Client: The target is an archaeal arsenate reductase (glutaredoxin): MKYYHNPRCSKSRQGLEFIPSNCKIILYLKEDVSADDYASILQRYDGNVLDLLRNQELPAKGVNFNSYRIDELAEFLTQNPIVLQRPILDDGESIIIGRPVENISTHLNI

The starting nanobody, numbered sequentially along its chain, is: QVQLQESGGGLVQAGGSLRLSCAASGSLSGGVLEGWYRQAPGKQRELVAAIITNEYTAYANSVKGRFTISRDNAANTVYLQMNSLKPEDTAVYYCNVLVLVDPDDDAEYWGQGTQVTVSS

Predicted structure:
């Protein structure tokens, strides 16, 4: 189980309160996340992959992400991790975006 | 303003131990991330260990099982216990603290760095 966390984000901090103490916390803006890890998130997300992107961020402005393959999106995220939507819970099967933060607590049956 | 003072660096032989300290002067109420980064010559600065919201810890894969981060709330000090040191751990180690000033705003502070040198 992994939790992709931004300490500067209030929703990321709120969602952290539901996370078990043995969950691996990934500070994706402070440490390198591999392109393979991003690709795994993008491939396993059950929804529109664009939900995983923050279009308001400067590196995302004017970019047509609909034209990207998954490997291209993953590489883009390695260079522009601020564009990744947060928080993200990866329980090893499902990818959950904590927006609203209750998506996390509902998934964990809390 | 918060000022950070690192100490505990030095020269040590491989297999040895060091304990780094980061003492804060000023208020750390609202600290949401406290940690250690390191930078070796010719390399980018990397996260070593962090305490997240005074509860969770994160470690770089290269230091897991050897390094332990902890906090003494009364002393307003963060520690990095470094055991089984390797020459690859040689770097300048920097203390870093992120403090909430309100729910959507924060301030980030850095120490000046302390040299750790591990000889073979």
């Amino acid at each position: 189980m992994k939790y992709y966390h931004n300490p500067r984000c209030s929703k990321s901090r709120q969602g952290l309160e539901f996370i078990p103490s043995n969950c691996k916390i990934i500070l994706y803006l402070k440490e390198d996340v591999s392109a393979d890890d991003y690709a795994s998130i993008l491939q396993r997300y059950d929804g529109n992959v664009l939900d995983l992107l923050r279009n308001q961020e400067l590196p995302a402005k004017g970019v047509n992400f609909n034209s990207y393959r998954i490997d291209e999106l993953a590489e883009f995220l390695t260079q522009n991790p601020i564009v990744l939507q947060r928080p993200i819970l990866d329980d090893g099967e499902s990818i959950i975006i904590g927006r609203p933060v209750e998506n996390i607590s509902t998934h964990l049956n809390i | 303003q918060v000022q950070l003072q690192e100490s505990g660096g030095g020269l040590v032989q491989a297999g040895g131990s060091l304990r780094l300290s980061c003492a804060a002067s000023g208020s750390l109420s609202g600290g949401v991330l406290e940690g250690w980064y390191r930078q070796a010559p010719g390399k980018q600065r990397e996260l070593v260990a962090a305490i997240i919201t005074n509860e969770y810890t994160a470690y770089a894969n290269s230091v897991k099982g050897r390094f332990t981060i902890s906090r003494d709330n009364a002393a307003n000090t963060v520690y990095l216990q470094m055991n089984s040191l390797k020459p690859e751990d040689t770097a300048v180690y920097y203390c870093n603290v992120l403090v909430l000033v309100d729910p959507d705003d924060d301030a980030e502070y850095w120490g000046q760095g302390t040299q750790v040198t591990v000889s073979s």

Consultant: Every structure and outcome discussed here comes from computation, not from measured binding.

Client: What happens in the first step, isoleucine 52 to threonine in the binder's CDR2?

Consultant: It is predicted to be harmful. Ile52 rests against the target's Ile25 and Leu27, whereas the variant has no reliable pose. A smaller, polar side chain probably covers this hydrophobic patch poorly. We keep the starting design as the parent sequence.

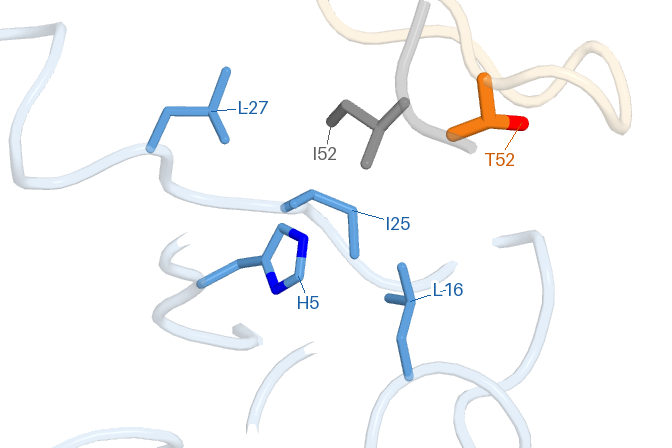
Isoleucine 52 to threonine, overlaid on the earlier pose near target Ile25 and Leu27, with the old side chain gray, the new one orange and target residues blue. Dashes in these pictures mark polar contacts in a single prediction; the text follows the consensus of the predictions, so the two can differ.

Client: And glutamate 108 to tyrosine, in CDR3?

Consultant: Predicted affinity decreases, so Glu108 stays. It forms salt bridges with the target's Arg8 and Lys30, and with tyrosine the complex cannot be modelled confidently. The lost charge, the added bulk or both could be responsible.

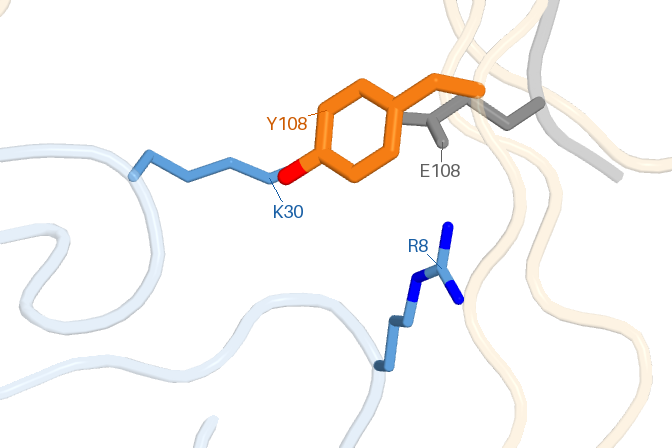
Glutamate 108 to tyrosine, overlaid on the earlier pose beside target Arg8 and Lys30.

Client: What about glutamate 55 to arginine together with tyrosine 56 to phenylalanine, both in CDR2?

Consultant: Predicted affinity increases greatly, and both edits enter the parent sequence. Glu55 has no stable contact, while Tyr56 hydrogen-bonds to the target backbone at Leu16 and Ile19. Arg55 takes over those bonds, and Phe56 adds Ile19 to the tyrosine's packing against Leu16, Ser21 and Ile25. In the framework, Leu47 replaces Tyr37 against target Lys30. This step cannot apportion credit between the edits.

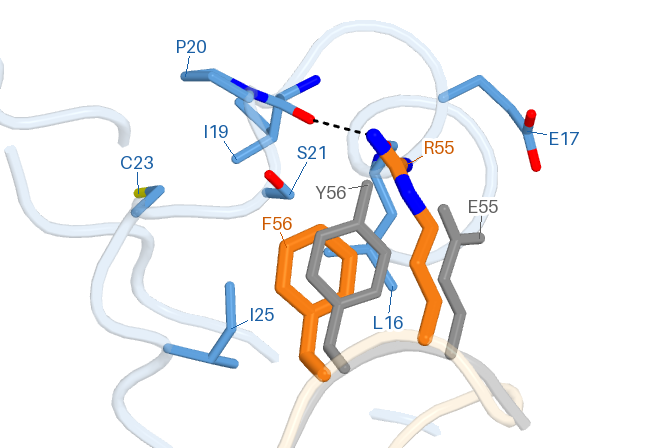
Glutamate 55 to arginine and tyrosine 56 to phenylalanine, near target Leu16, Ile19, Ser21 and Ile25.

Client: How about alanine 50 to glutamine in CDR2, with leucine 98 to phenylalanine in CDR3?

Consultant: The pair is predicted to be very harmful and is dropped. In the parent sequence, Ala50 grazes target Leu27 and Leu98 lies against Pro7 and Arg8. The variant has no dependable pose. Both replacements are larger, so crowding is plausible, but either could be the cause.

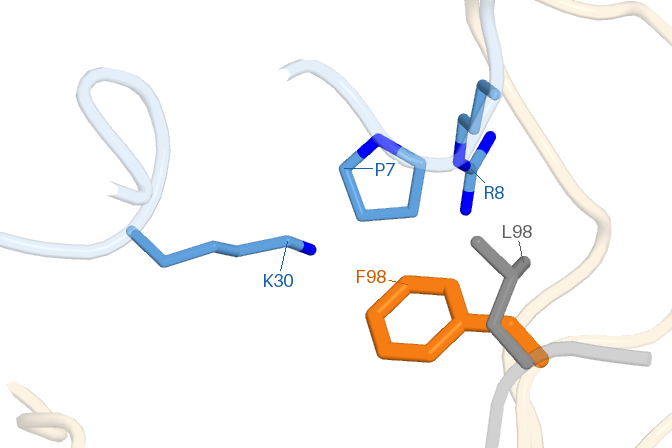
Leucine 98 to phenylalanine, overlaid on the earlier pose near target Pro7, Arg8 and Lys30.

Client: What does arginine 55 to isoleucine do?

Consultant: It is predicted to be harmless but brings no gain, so Arg55 remains. Isoleucine gives up the hydrogen bonds to the target backbone and only brushes Ser21. Those bonds therefore seem dispensable.

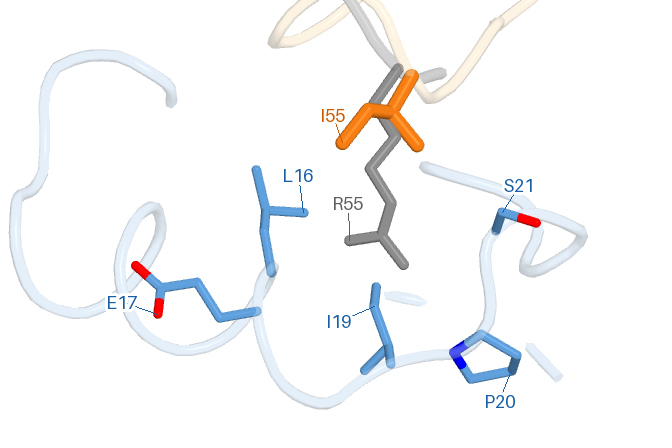
Arginine 55 to isoleucine, beside target Leu16, Ile19 and Ser21.

Client: And threonine 53 to serine, in CDR2?

Consultant: This is predicted to be helpful, and Ser53 joins the parent sequence. Serine keeps the hydroxyl and sheds a methyl group. Both residues make only glancing contact with target Leu16, so the contacts leave the gain unexplained.

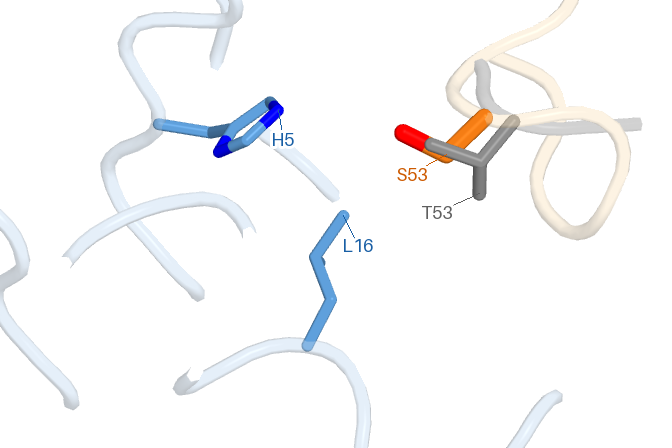
Threonine 53 to serine, near target His5 and Leu16.

Client: What comes of alanine 58 to tyrosine, in the same loop?

Consultant: Predicted affinity increases, and we carry Tyr58 forward. Alanine scarcely reaches target Ile25, while the ring lies against Leu27 and Glu31, probably covering surface that was left open. Elsewhere, the binder's Leu33 gains contact with Lys30, Phe56 with Pro20, and the Pro103 backbone hydrogen-bonds to Arg13. Glu108 loses its salt bridge to Lys30.

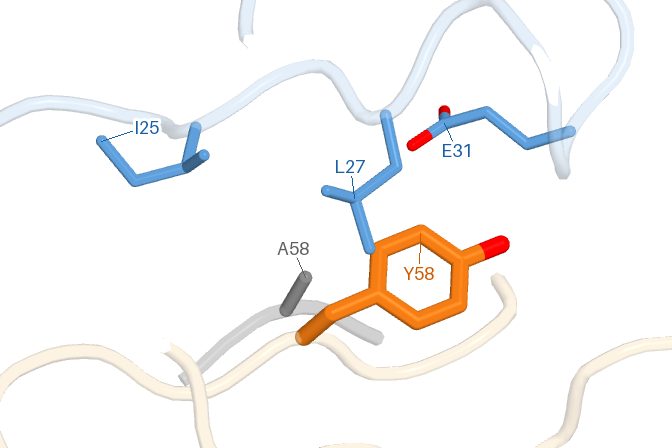
Alanine 58 to tyrosine, near target Ile25, Leu27 and Glu31.

Client: How does serine 53 to phenylalanine fare?

Consultant: The edit is predicted to be harmful, so we retain Ser53. The ring packs against target Arg13 and Leu16, where serine hardly touches Leu16, yet the extra contact does not pay. With serine also ahead of threonine, this position seems to prefer a small side chain.

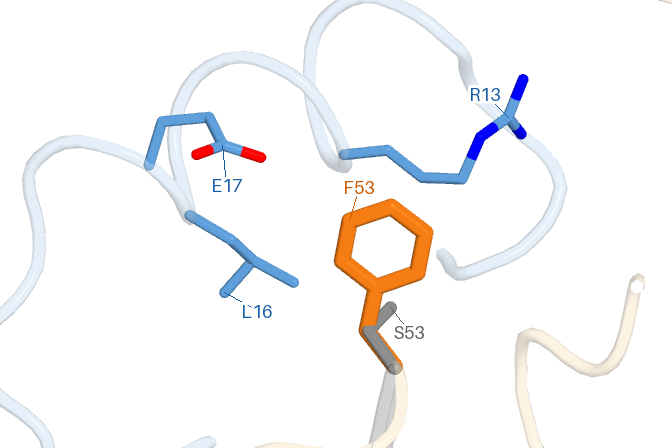
Serine 53 to phenylalanine, beside target Arg13, Leu16 and Glu17.

Client: And leucine 100 to tyrosine, in CDR3?

Consultant: Predicted affinity decreases, and Leu100 is kept. Either side chain rests on target Arg13. With tyrosine, however, the binder's Pro103 loses its backbone hydrogen bond to that arginine, although Tyr37 gains one to Lys30. The larger ring may disturb how the loop meets Arg13.

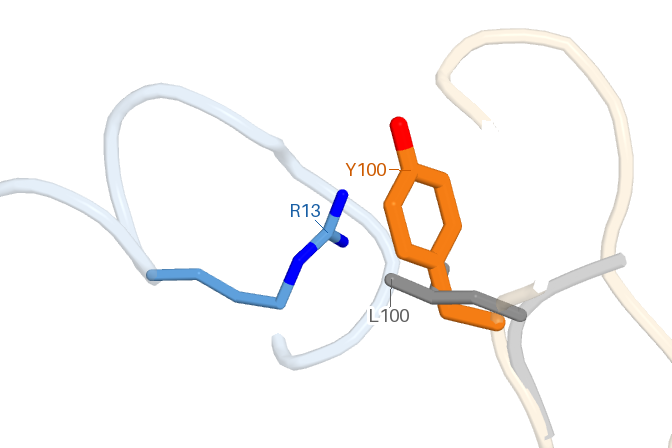
Leucine 100 to tyrosine, next to target Arg13.

Client: What about phenylalanine 56 to aspartate?

Consultant: Predicted affinity decreases sharply, so the parent sequence stands. Phe56 nestles among the target's Leu16, Ile19, Pro20, Ser21 and Ile25, and the aspartate variant yields no trustworthy pose. A short, charged side chain is probably unable to fill this largely hydrophobic site and costly to bury there.

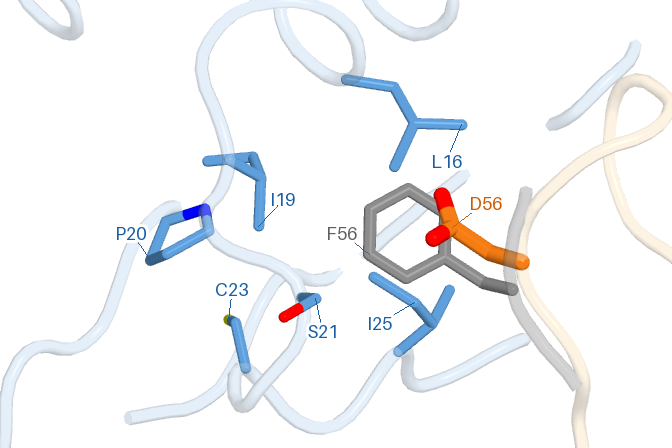
Phenylalanine 56 to aspartate, among target Leu16, Ile19, Pro20, Ser21 and Ile25.

Client: What is the effect of aspartate 106 to valine, in CDR3?

Consultant: It is predicted to be helpful, and Val106 goes into the parent sequence. Aspartate both packs and forms a salt bridge with target Arg8, whereas valine only packs. The binder's Tyr37 gains a hydrogen bond to Lys30, and Leu100 eases away from Arg13. Nonpolar contact with the arginine's long side chain may be worth more than a second charge pairing, since Glu108 already supplies one.

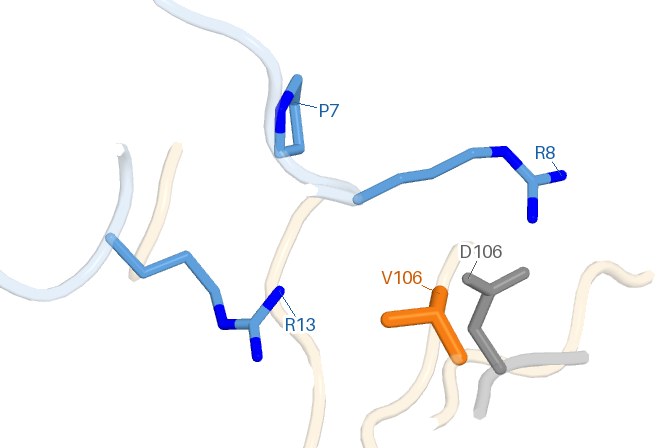
Aspartate 106 to valine, near target Pro7, Arg8 and Arg13.

Client: And arginine 55 to methionine?

Consultant: Predicted affinity is essentially unchanged, and we stay with arginine. Methionine trades the backbone hydrogen bonds for packing against target Leu16 and Glu17. As with isoleucine, the position appears to tolerate quite different chemistry.

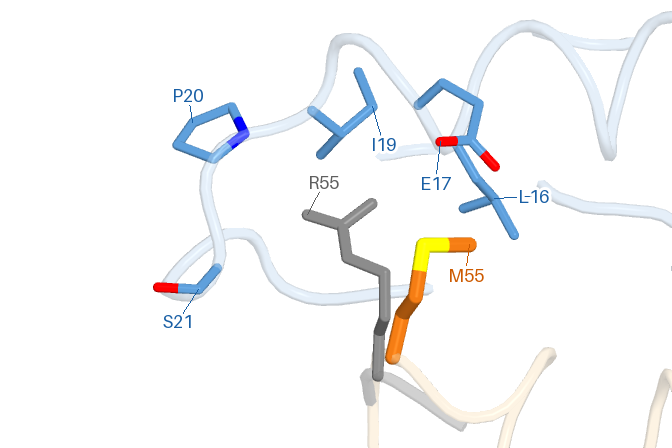
Arginine 55 to methionine, near target Leu16, Glu17 and Ile19.

Client: How about alanine 107 to proline, in CDR3?

Consultant: That is predicted to be very harmful, so Ala107 stays. Alanine has no lasting target contact, proline just grazes Arg8, and Glu108 even regains its salt bridge to Lys30. These contacts do not account for the loss. Proline restricts the backbone and removes its amide hydrogen, which may strain the loop.

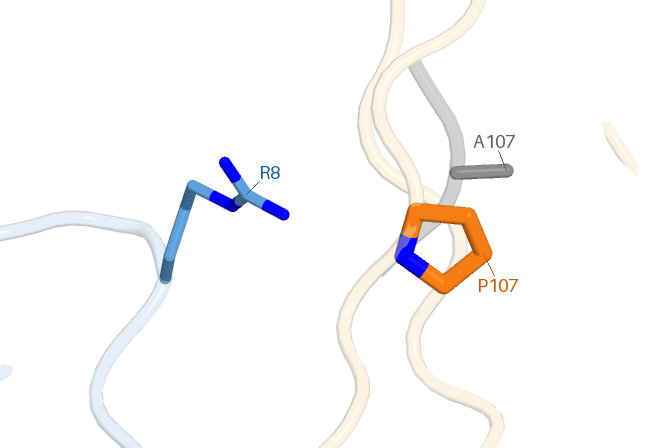
Alanine 107 to proline, near target Arg8.

Client: What happens with glutamate 108 to serine?

Consultant: The edit is predicted to be harmless, without an advantage, and is not adopted. Serine loses the salt bridge to target Arg8 and barely reaches it. The charge thus seems optional in this parent sequence. Tyrosine's earlier cost may reflect bulk, though Glu108 also pairs with Lys30 in that background.

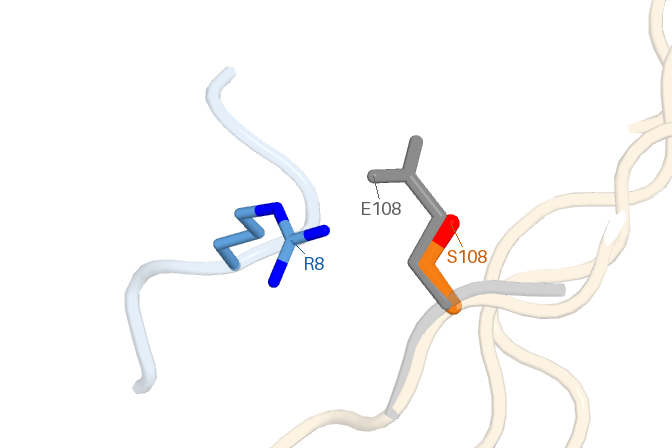
Glutamate 108 to serine, beside target Arg8.

Client: And leucine 33 to glutamine, in CDR1?

Consultant: Predicted affinity holds about level, and Leu33 remains. Leucine packs against target Pro7 and Lys30, while glutamine only skims Pro7 and Leu27. The binder also loses Tyr37's hydrogen bond to Lys30 and Leu98's packing on Arg8. Apparently none of these contacts is critical.

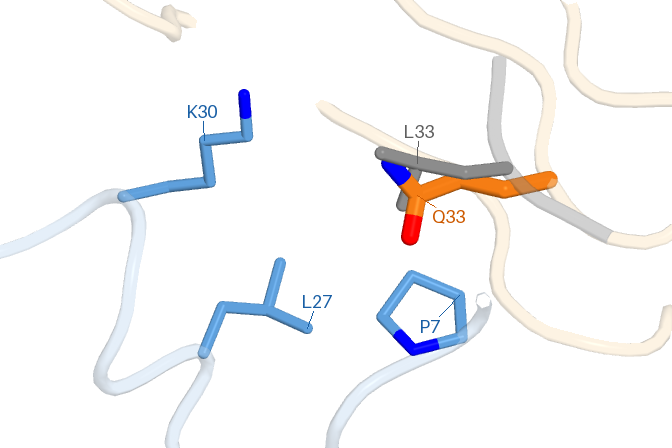
Leucine 33 to glutamine, near target Pro7, Leu27 and Lys30.

Client: What about leucine 33 to methionine combined with arginine 55 to phenylalanine?

Consultant: Together they are predicted to be harmful, and neither is kept. Met33 holds on to target Pro7 and exchanges Lys30 for Leu27, while Leu98 loses contact with Arg8. Phe55 forfeits the backbone hydrogen bonds and finds no steady partner. Both positions tolerate other replacements, and this step cannot show which edit costs more.

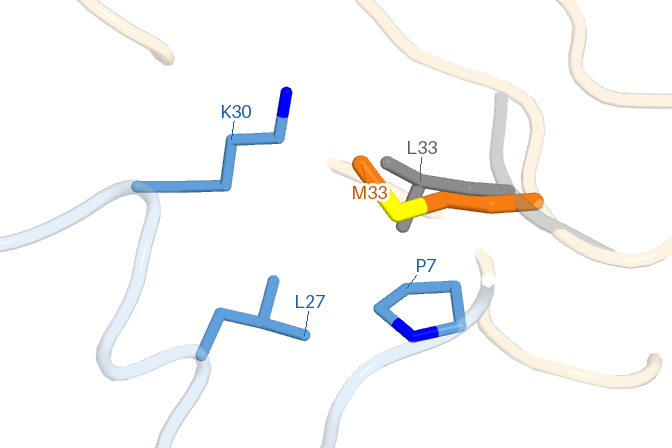
Leucine 33 to methionine, near target Pro7, Leu27 and Lys30.

Client: How does phenylalanine 56 to valine fare with leucine 100 to glutamate?

Consultant: Predicted affinity decreases steeply, and we discard both. Val56 keeps none of the ring's contacts. The binder's Ile52 moves from Ile25 and Leu27 to Leu16, and Arg55 shifts a backbone bond from Leu16 to Pro20. Glu100 forms a salt bridge with target Arg13, which leucine only brushes, but this does not rescue the pair. Given the aspartate result, losing the ring is the likelier cause, though the edits are not separated.

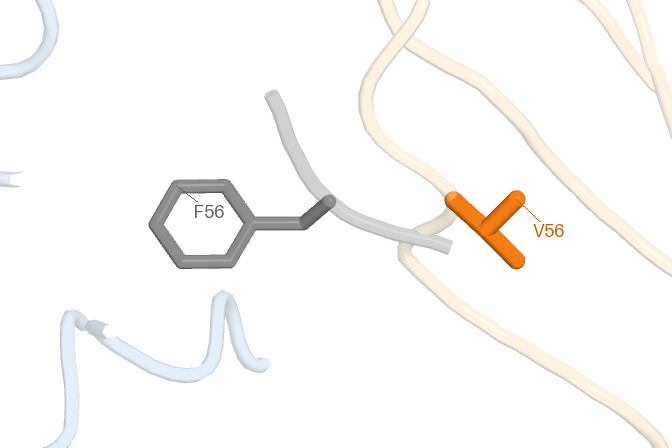
Phenylalanine 56 to valine, with the old binder overlaid on the new pose and no target residue close enough to draw.

Client: And valine 32 to isoleucine, in CDR1?

Consultant: It is predicted to be neutral, so Val32 stays. Both residues pack against target Pro7 and Arg13, although neighboring Leu33 loses its contact with Pro7. The extra carbon seems to fit without adding anything.

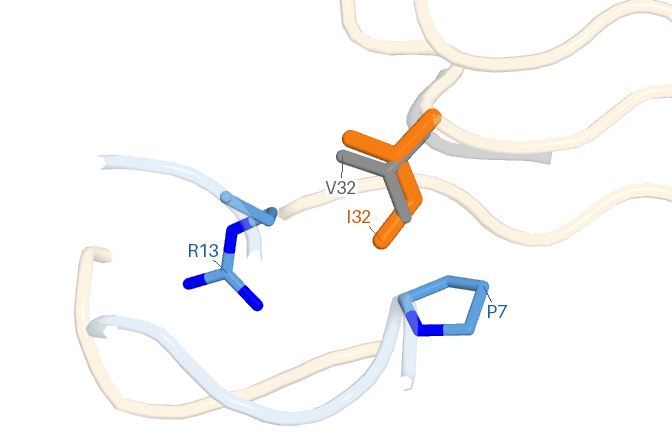
Valine 32 to isoleucine, beside target Pro7 and Arg13.

Client: Which design comes out best overall?

Consultant: The one carrying Ser53, Arg55, Phe56, Tyr58 and Val106. It has a confidently modelled interface, and its predicted affinity is far above that of the starting design.

Its sequence is: QVQLQESGGGLVQAGGSLRLSCAASGSLSGGVLEGWYRQAPGKQRELVAAIISNRFTYYANSVKGRFTISRDNAANTVYLQMNSLKPEDTAVYYCNVLVLVDPDDVAEYWGQGTQVTVSS

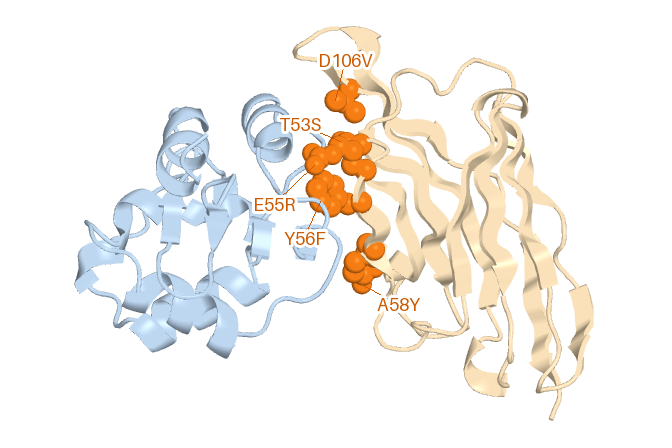
The final complex, with the target pale blue, the binder pale orange and side chains that differ from the start as orange spheres.

Client: What does this target want from a binder?

Consultant: The predictions favor hydrophobic coverage from CDR2. That means an aromatic ring at 56 in the site around target Leu16, Ile19, Pro20 and Ile25, isoleucine at 52 against Ile25 and Leu27, and tyrosine at 58 over Leu27 and Glu31. Position 53 does best small.

In CDR3, they favor nonpolar packing against target Arg8, with valine at 106 alongside Leu98, and a loop whose Pro103 backbone can reach Arg13. Salt bridges to Arg8 appear dispensable, and positions 32, 33, 55 and 108 allow some variation.

They argue against a short or charged residue at 56, threonine at 52, aromatic rings at 53, 100 or 108, proline at 107, and enlarging 50 and 98 together.